User: How does a binder grip a helical surface where small alanines lie among aromatic and polar side chains? My target is the divalent-cation tolerance protein CutA from an Opitutaceae bacterium.

Target: MLIATTTVSARADADHLASAAIEQNLAVCAQVEGPIHSHYVWQGRKTAAEEWRVTFKLLQENATALGAYVHSVHPYETPQWLVTETVQVGEKYLSWARAPRSSVNL

Starting minibinder: GQESESEREERRRAEKRRQARIILRAFARNLERKANKPGSSGASVARVVKYYLKALLEVLNQQ

Structure prediction before any mutation:
Amino acid sequence: MLIATTTVSARADADHLASAAIEQNLAVCAQVEGPIHSHYVWQGRKTAAEEWRVTFKLLQENATALGAYVHSVHPYETPQWLVTETVQVGEKYLSWARAPRSSVNL
Amino acid sequence: GQESESEREERRRAEKRRQARIILRAFARNLERKANKPGSSGASVARVVKYYLKALLEVLNQQ
């Protein structure tokens, strides 16, 4: 399984990304954390901003489609998109993640 | 169980087809959402096309 992350500057945008990923079956879980304080250098200046983090749990087969979706609607020109591979997954959680999503077959 | 080279190649092809189907389904769905949303811009449709075509090329170019 994979964990993917992005950040946005508005809670509503974070919730929209999370909800849309679940609706499309591109992630099995999407979590919103915030507010967070981000520190970075932008245009030669140290900057701090309030953001919201979206964390996706997904199967490998959905990674490219989820990335395409997020980039197509993301409000930033240079969005964070980090994907990490898990070394272990709990058996019950993995079985749940692989189960067919009957609510989507509507 | 040890997989043969032929069985490994077949599994890779099956995985590419599965990923391509997922991408195409998401592409169609997101184009429909833009078509059904009043006020959608040509630029926002172009972003959907750009990123989903890029996603398809990425899958086709996997080794």

Reply: It must cover exposed carbon while satisfying nearby polar groups, here with two helices. All structures and effects that follow are computed, not measured by experiment.

User: Does changing tyrosine 51 to valine and tyrosine 52 to phenylalanine make the binder less effective?

Reply: Yes, it is predicted to be less effective. The tyrosines, on the second helix, together cover the target's Ala68, Tyr69, His71 and Ser72. The mutant shifts position, and neither replacement keeps steady contact.

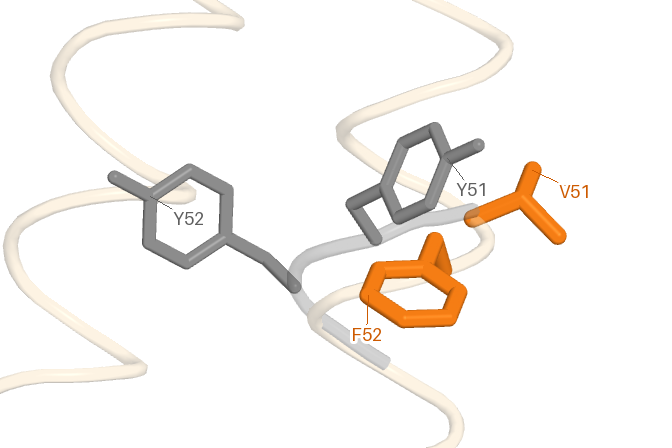
Val51 and Phe52 in orange, with the old binder overlaid on the new pose and its side chains gray; target residues, otherwise blue, are too distant to appear. In every panel, a dashed line is a polar contact in that particular model; the discussion ignores those that don't recur across predictions.

User: Does glutamine 19 to glutamate, with tyrosine 52 to phenylalanine, cost any binding?

Reply: No, it gains predicted binding and becomes the parent sequence. Phe52 still covers the target's Ala68 and Tyr69, so the hydroxyl seems dispensable. Glu19, on the first helix, grazes target Glu61, and binder Arg47 adds a hydrogen bond to the target's Ser72 backbone. Neither change can be credited alone.

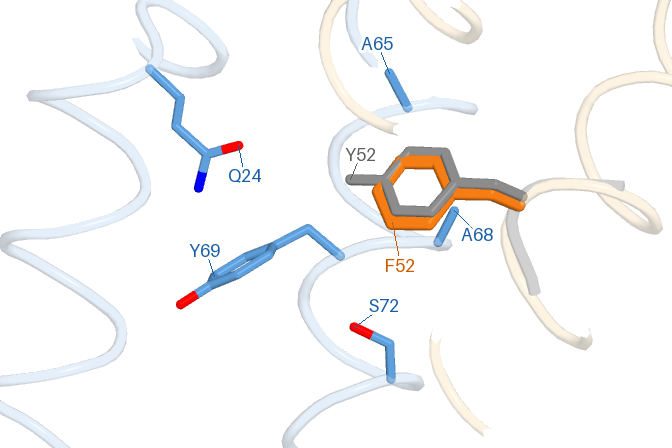
Tyrosine 52 to phenylalanine, near target Ala65, Ala68 and Tyr69.

User: Which binds more tightly, the parent sequence or a mutant with isoleucine 22 to tyrosine and arginine 29 to lysine?

Reply: The parent, by a wide predicted margin. Its Ile22 rests against target Glu61, and Arg29 bonds to the target's Glu23 backbone. The mutant has no reliable placement, leaving the cause uncertain.

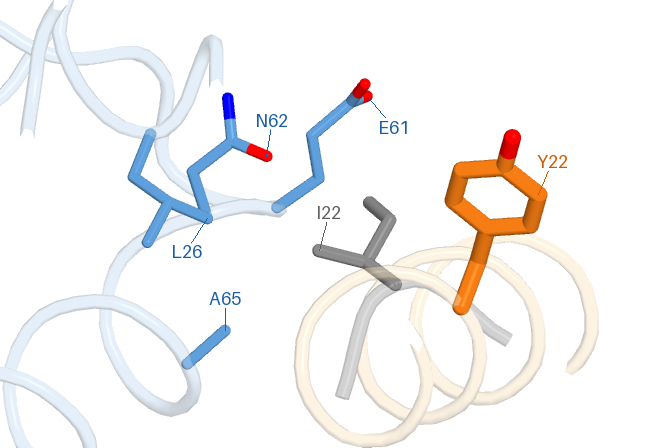
Isoleucine 22 to tyrosine, overlaid on the parent's pose near target Leu26, Glu61 and Ala65.

User: Is arginine 33 to lysine, with alanine 55 to tyrosine, an improvement?

Reply: No, a large predicted step backward. Ala55 only brushes the target, whereas Tyr55 presses against its Thr64, Gly67 and Ala68 and hydrogen-bonds to His71. However, Lys33 loses arginine's salt bridge to target Glu23. Added contact need not mean better fit.

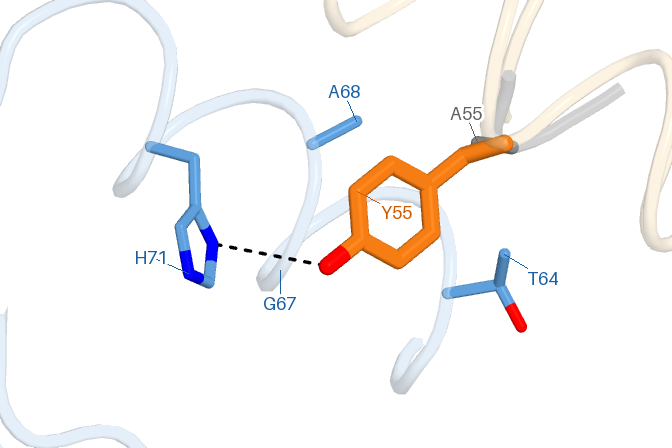
Alanine 55 to tyrosine, beside target Thr64, Gly67, Ala68 and His71.

User: Do glutamate 19 to glutamine and arginine 29 to asparagine weaken the binder?

Reply: Yes, greatly, in the model. The binder moves, with Gln19 bonding to the target's Glu61 backbone and Asn62, while the short Asn29 loses arginine's hold on target Glu23 and Gln24.

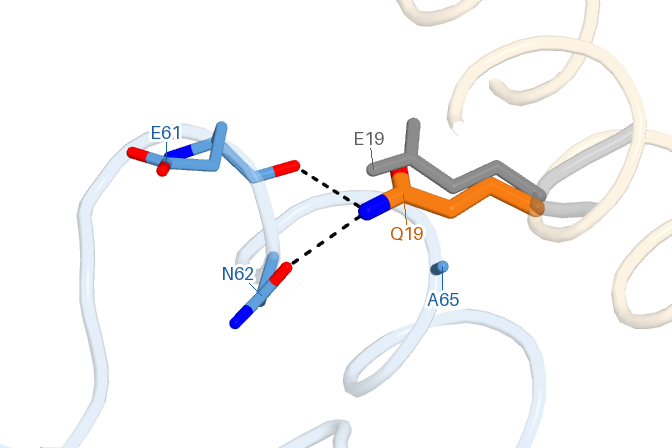
Glutamate 19 to glutamine near target Glu61, Asn62 and Ala65, with the old binder overlaid on the new pose.

User: Is there a cost to phenylalanine 52 to isoleucine with alanine 55 to threonine?

Reply: Yes, a heavy predicted loss, with no dependable pose. Both positions face target Ala68, where branched side chains may fit less well than a flat ring and a methyl group.

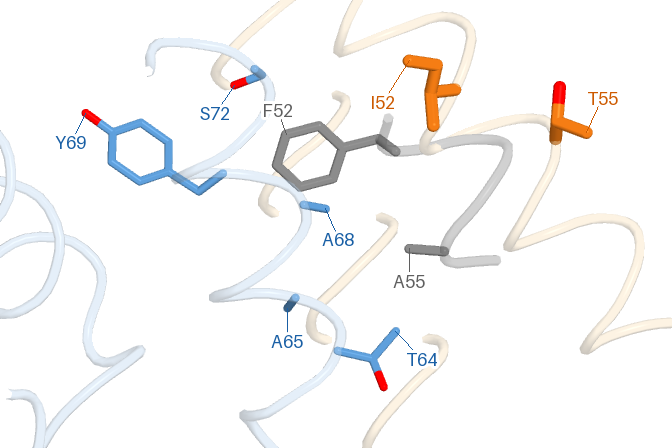
Ile52 and Thr55, overlaid on the parent's pose near target Thr64, Ala68 and Tyr69.

User: Compare glutamate 19 to glutamine plus arginine 47 to lysine with the parent. Which binds more tightly?

Reply: The parent is expected to, by far. Its Arg47 bonds to the backbone of target His71, Ser72 and His74. In the shifted mutant, Gln19 reaches the target's Glu61 backbone, but Lys47 holds nothing steadily. Lysine keeps the charge, yet probably cannot replace arginine's spread of hydrogen-bond donors.

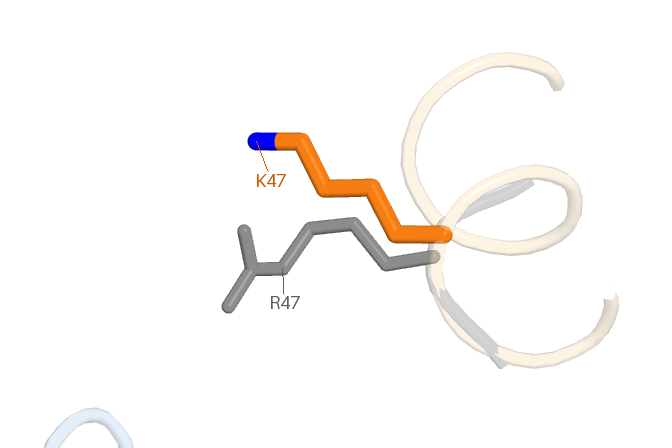
Arginine 47 to lysine, with the old binder overlaid on the new pose and no target residue in range.

User: Do arginine 47 to asparagine and phenylalanine 52 to leucine improve on the parent?

Reply: No, predicted binding falls sharply, and placement is uncertain. The changes remove both the long arm reaching the target's backbone and the ring covering its Ala68 and Tyr69.

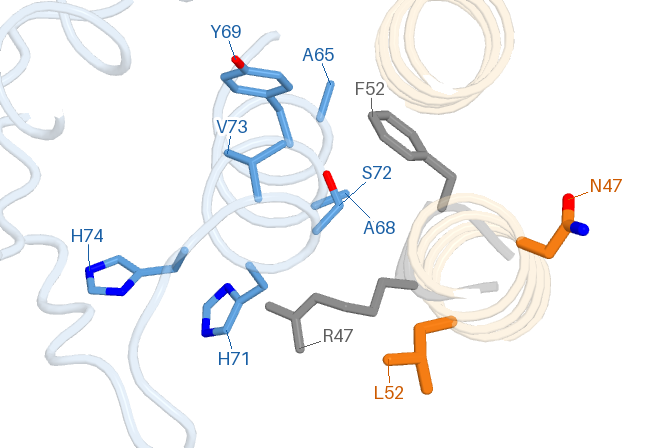
Asn47 and Leu52, overlaid on the parent's pose near target Ala68, Tyr69, His71 and His74.

User: Do glutamate 32 to arginine and glutamine 62 to arginine make the binder less effective?

Reply: No, this mutant is predicted to be more effective and becomes the parent sequence. Neither position, in the first helix or the tail, touches the target steadily before or after, and binder Arg47 even loses target Ser72. The contacts do not explain the gain.

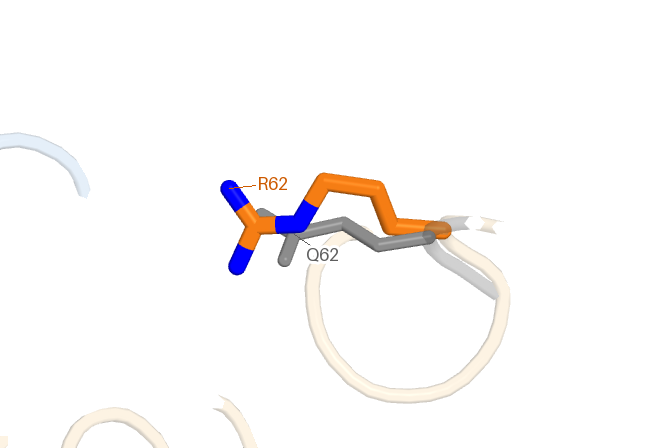
Glutamine 62 to arginine, with no target residue in range.

User: In this parent, do arginine 47 to asparagine and phenylalanine 52 to leucine cost anything?

Reply: Yes, much predicted binding is lost, again without a reliable pose. The added arginines apparently cannot compensate for disturbing the grip on the target's Ala68, Tyr69, His71 and His74.

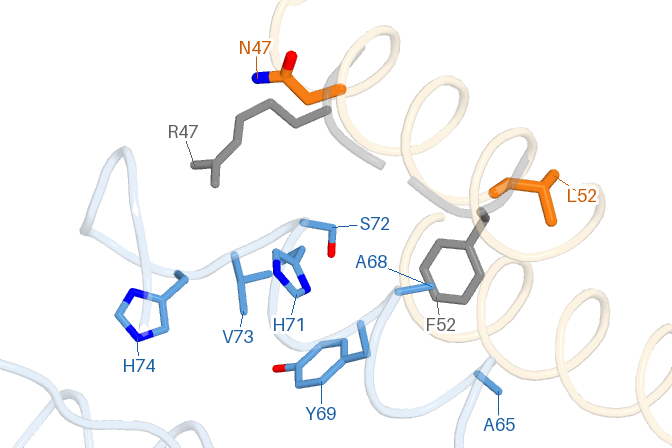
Asn47 and Leu52, overlaid on the parent's pose near target Tyr69, His71 and His74.

User: Which binds more tightly, the parent or arginine 29 to leucine with asparagine 30 to threonine?

Reply: Neither; they look equivalent in the model, so the parent stays. Both positions lose hydrogen bonds to target Gln24, but Leu29 nestles against Gln24 and Leu106, and Thr30 keeps touching Tyr69. Binder Arg25 picks up the Gln24 backbone, perhaps compensating.

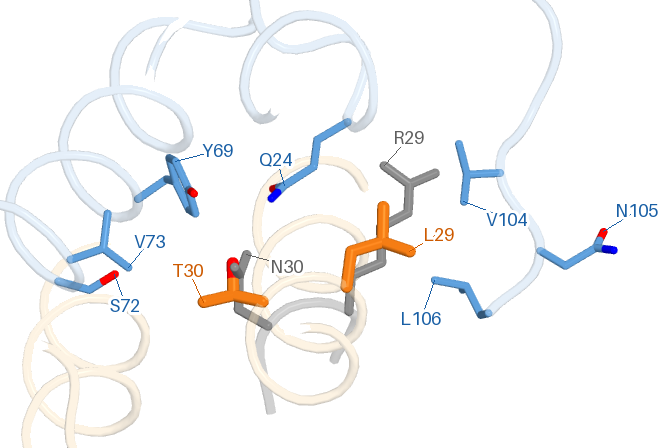
Leu29 and Thr30, near target Gln24, Tyr69 and Leu106.

User: Is asparagine 30 to phenylalanine, with alanine 55 to asparagine, an improvement?

Reply: No, it is predicted to be far worse, with no trustworthy pose. Phenylalanine cannot make Asn30's bond to target Gln24, and either larger side chain might crowd the interface.

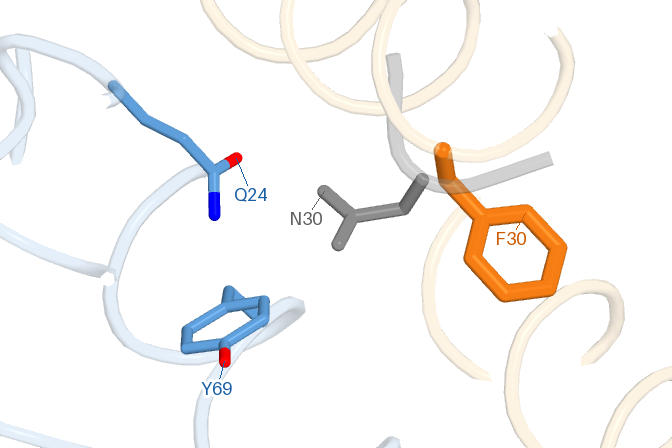
Asparagine 30 to phenylalanine, overlaid on the parent's pose near target Gln24 and Tyr69.

User: Do arginine 33 to phenylalanine and tyrosine 51 to threonine weaken the binder?

Reply: Yes, predicted binding drops. Phe33 forfeits the salt bridge to target Glu23, and Thr51 keeps the target's His71 and Ser72 but misses Ala68. Binder Arg47 gains contact with target Ser72 and Val73, apparently too little to compensate.

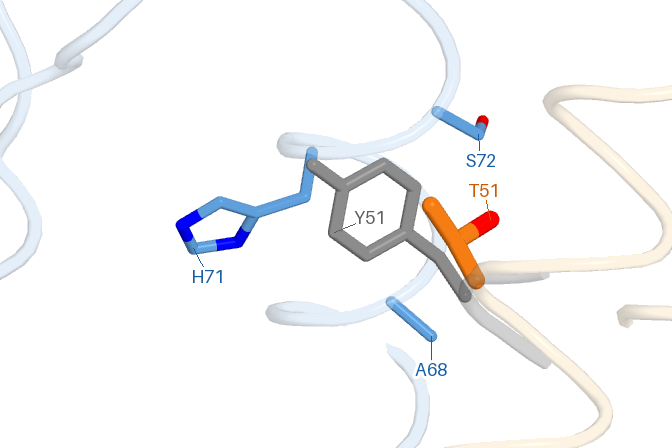
Tyrosine 51 to threonine, near target Ala68, His71 and Ser72.

User: Do alanine 55 to leucine and valine 59 to methionine cost any binding?

Reply: Yes, a great deal in the prediction, and the pose is unreliable. Both original residues face target Thr64, where the helices may lie too close for longer side chains.

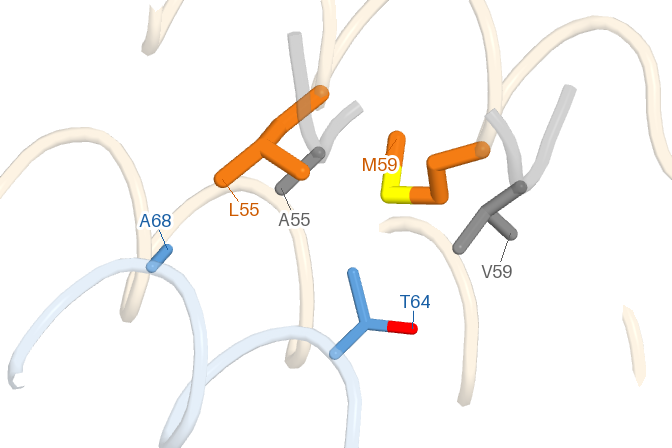
Leu55 and Met59, near target Thr64 and Ala68.

User: Compare arginine 47 to leucine plus valine 48 to glutamine with the parent. Which holds more tightly?

Reply: The parent, by a large computed margin; the mutant cannot be placed confidently. Val48 only skims target Ser72, so the likelier cause is Leu47, whose side chain cannot hydrogen-bond to the target's backbone.

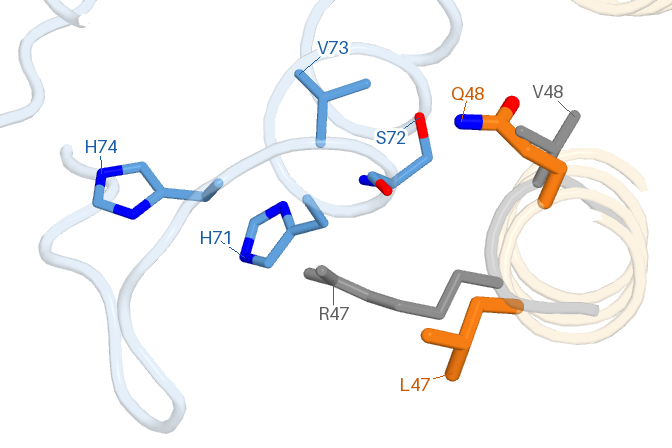
Leu47 and Gln48, overlaid on the parent's pose near target His71, Ser72 and His74.

User: Is glutamate 3 to leucine, with asparagine 30 to threonine, an improvement?

Reply: No, it is predicted to be on par, and the parent stays. Position 3 has no steady target contact either way. Thr30 keeps target Tyr69 without bonding to Gln24, while binder Arg47 reaches the target's Tyr76 backbone. Asn30's hydrogen bond again seems dispensable.

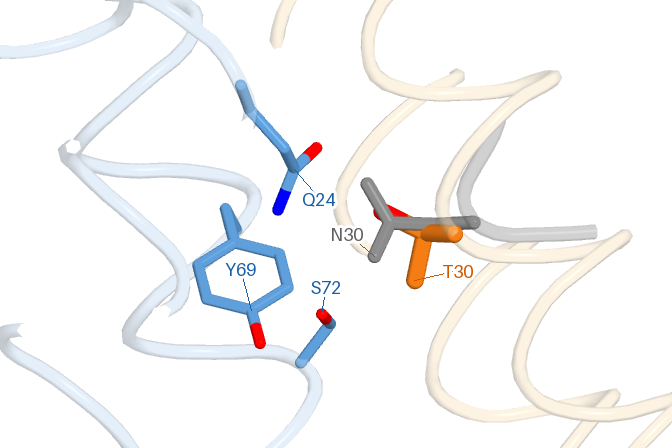
Asparagine 30 to threonine, near target Gln24, Tyr69 and Ser72.

User: Do arginine 29 to methionine and asparagine 30 to valine make the binder less effective?

Reply: Yes, less effective in the model. Met29 touches target Gln24 and Leu106, and Val30 touches Tyr69, much as leucine and threonine do. Threonine's hydroxyl might matter, but these contacts do not settle it.

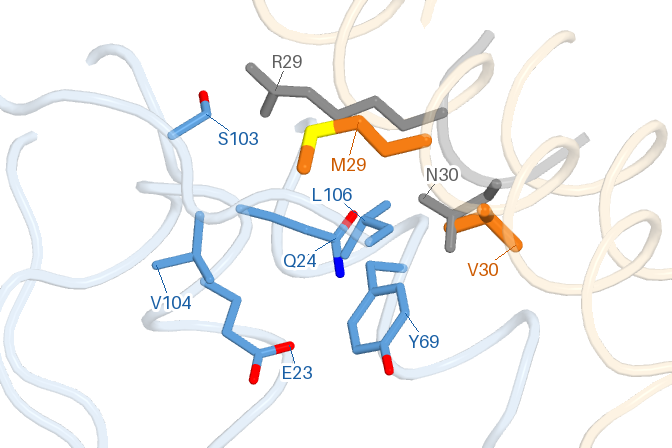
Met29 and Val30, near target Gln24, Tyr69 and Leu106.

User: Which design is best overall?

Reply: The one carrying glutamine 19 to glutamate, glutamate 32 to arginine, tyrosine 52 to phenylalanine and glutamine 62 to arginine. It is predicted to bind far better than the start, with a confidently modelled interface.

Final sequence: GQESESEREERRRAEKRREARIILRAFARNLRRKANKPGSSGASVARVVKYFLKALLEVLNRQ

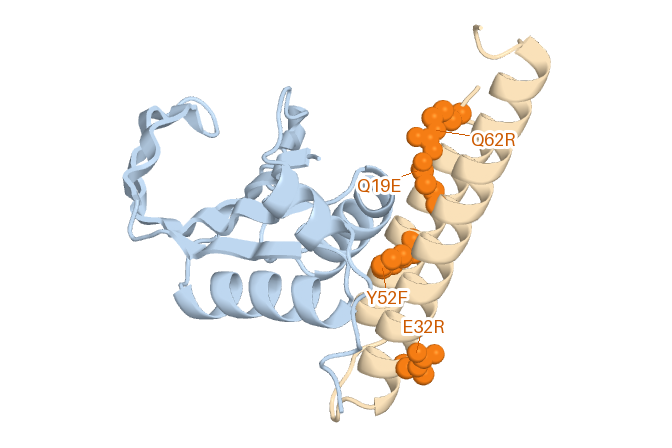
The final complex, with the target pale blue, the binder pale orange and the changed side chains as orange spheres.

User: What does this target want from a binder?

Reply: The predictions favor aromatic rings at binder positions 51 and 52, covering the target's Ala68, Tyr69, His71 and Ser72, and arginine at 47, bonding to the His71 and His74 backbone. Nearby, they favor a small Ala55, with Val59 against target Thr64.

On the first helix, the favored design pairs Arg18 and Arg33 with target Glu61 and Glu23, and sets Ile22 and Ile23 against target Glu61, Thr64 and Ala65. Arg29 and Asn30 bond to target Gln24, though leucine and threonine together serve about as well.

The predictions discourage enlarging Ala55, replacing Arg33 or Arg47, and removing either ring. Because every mutant pairs two changes, these single-position preferences remain inferences.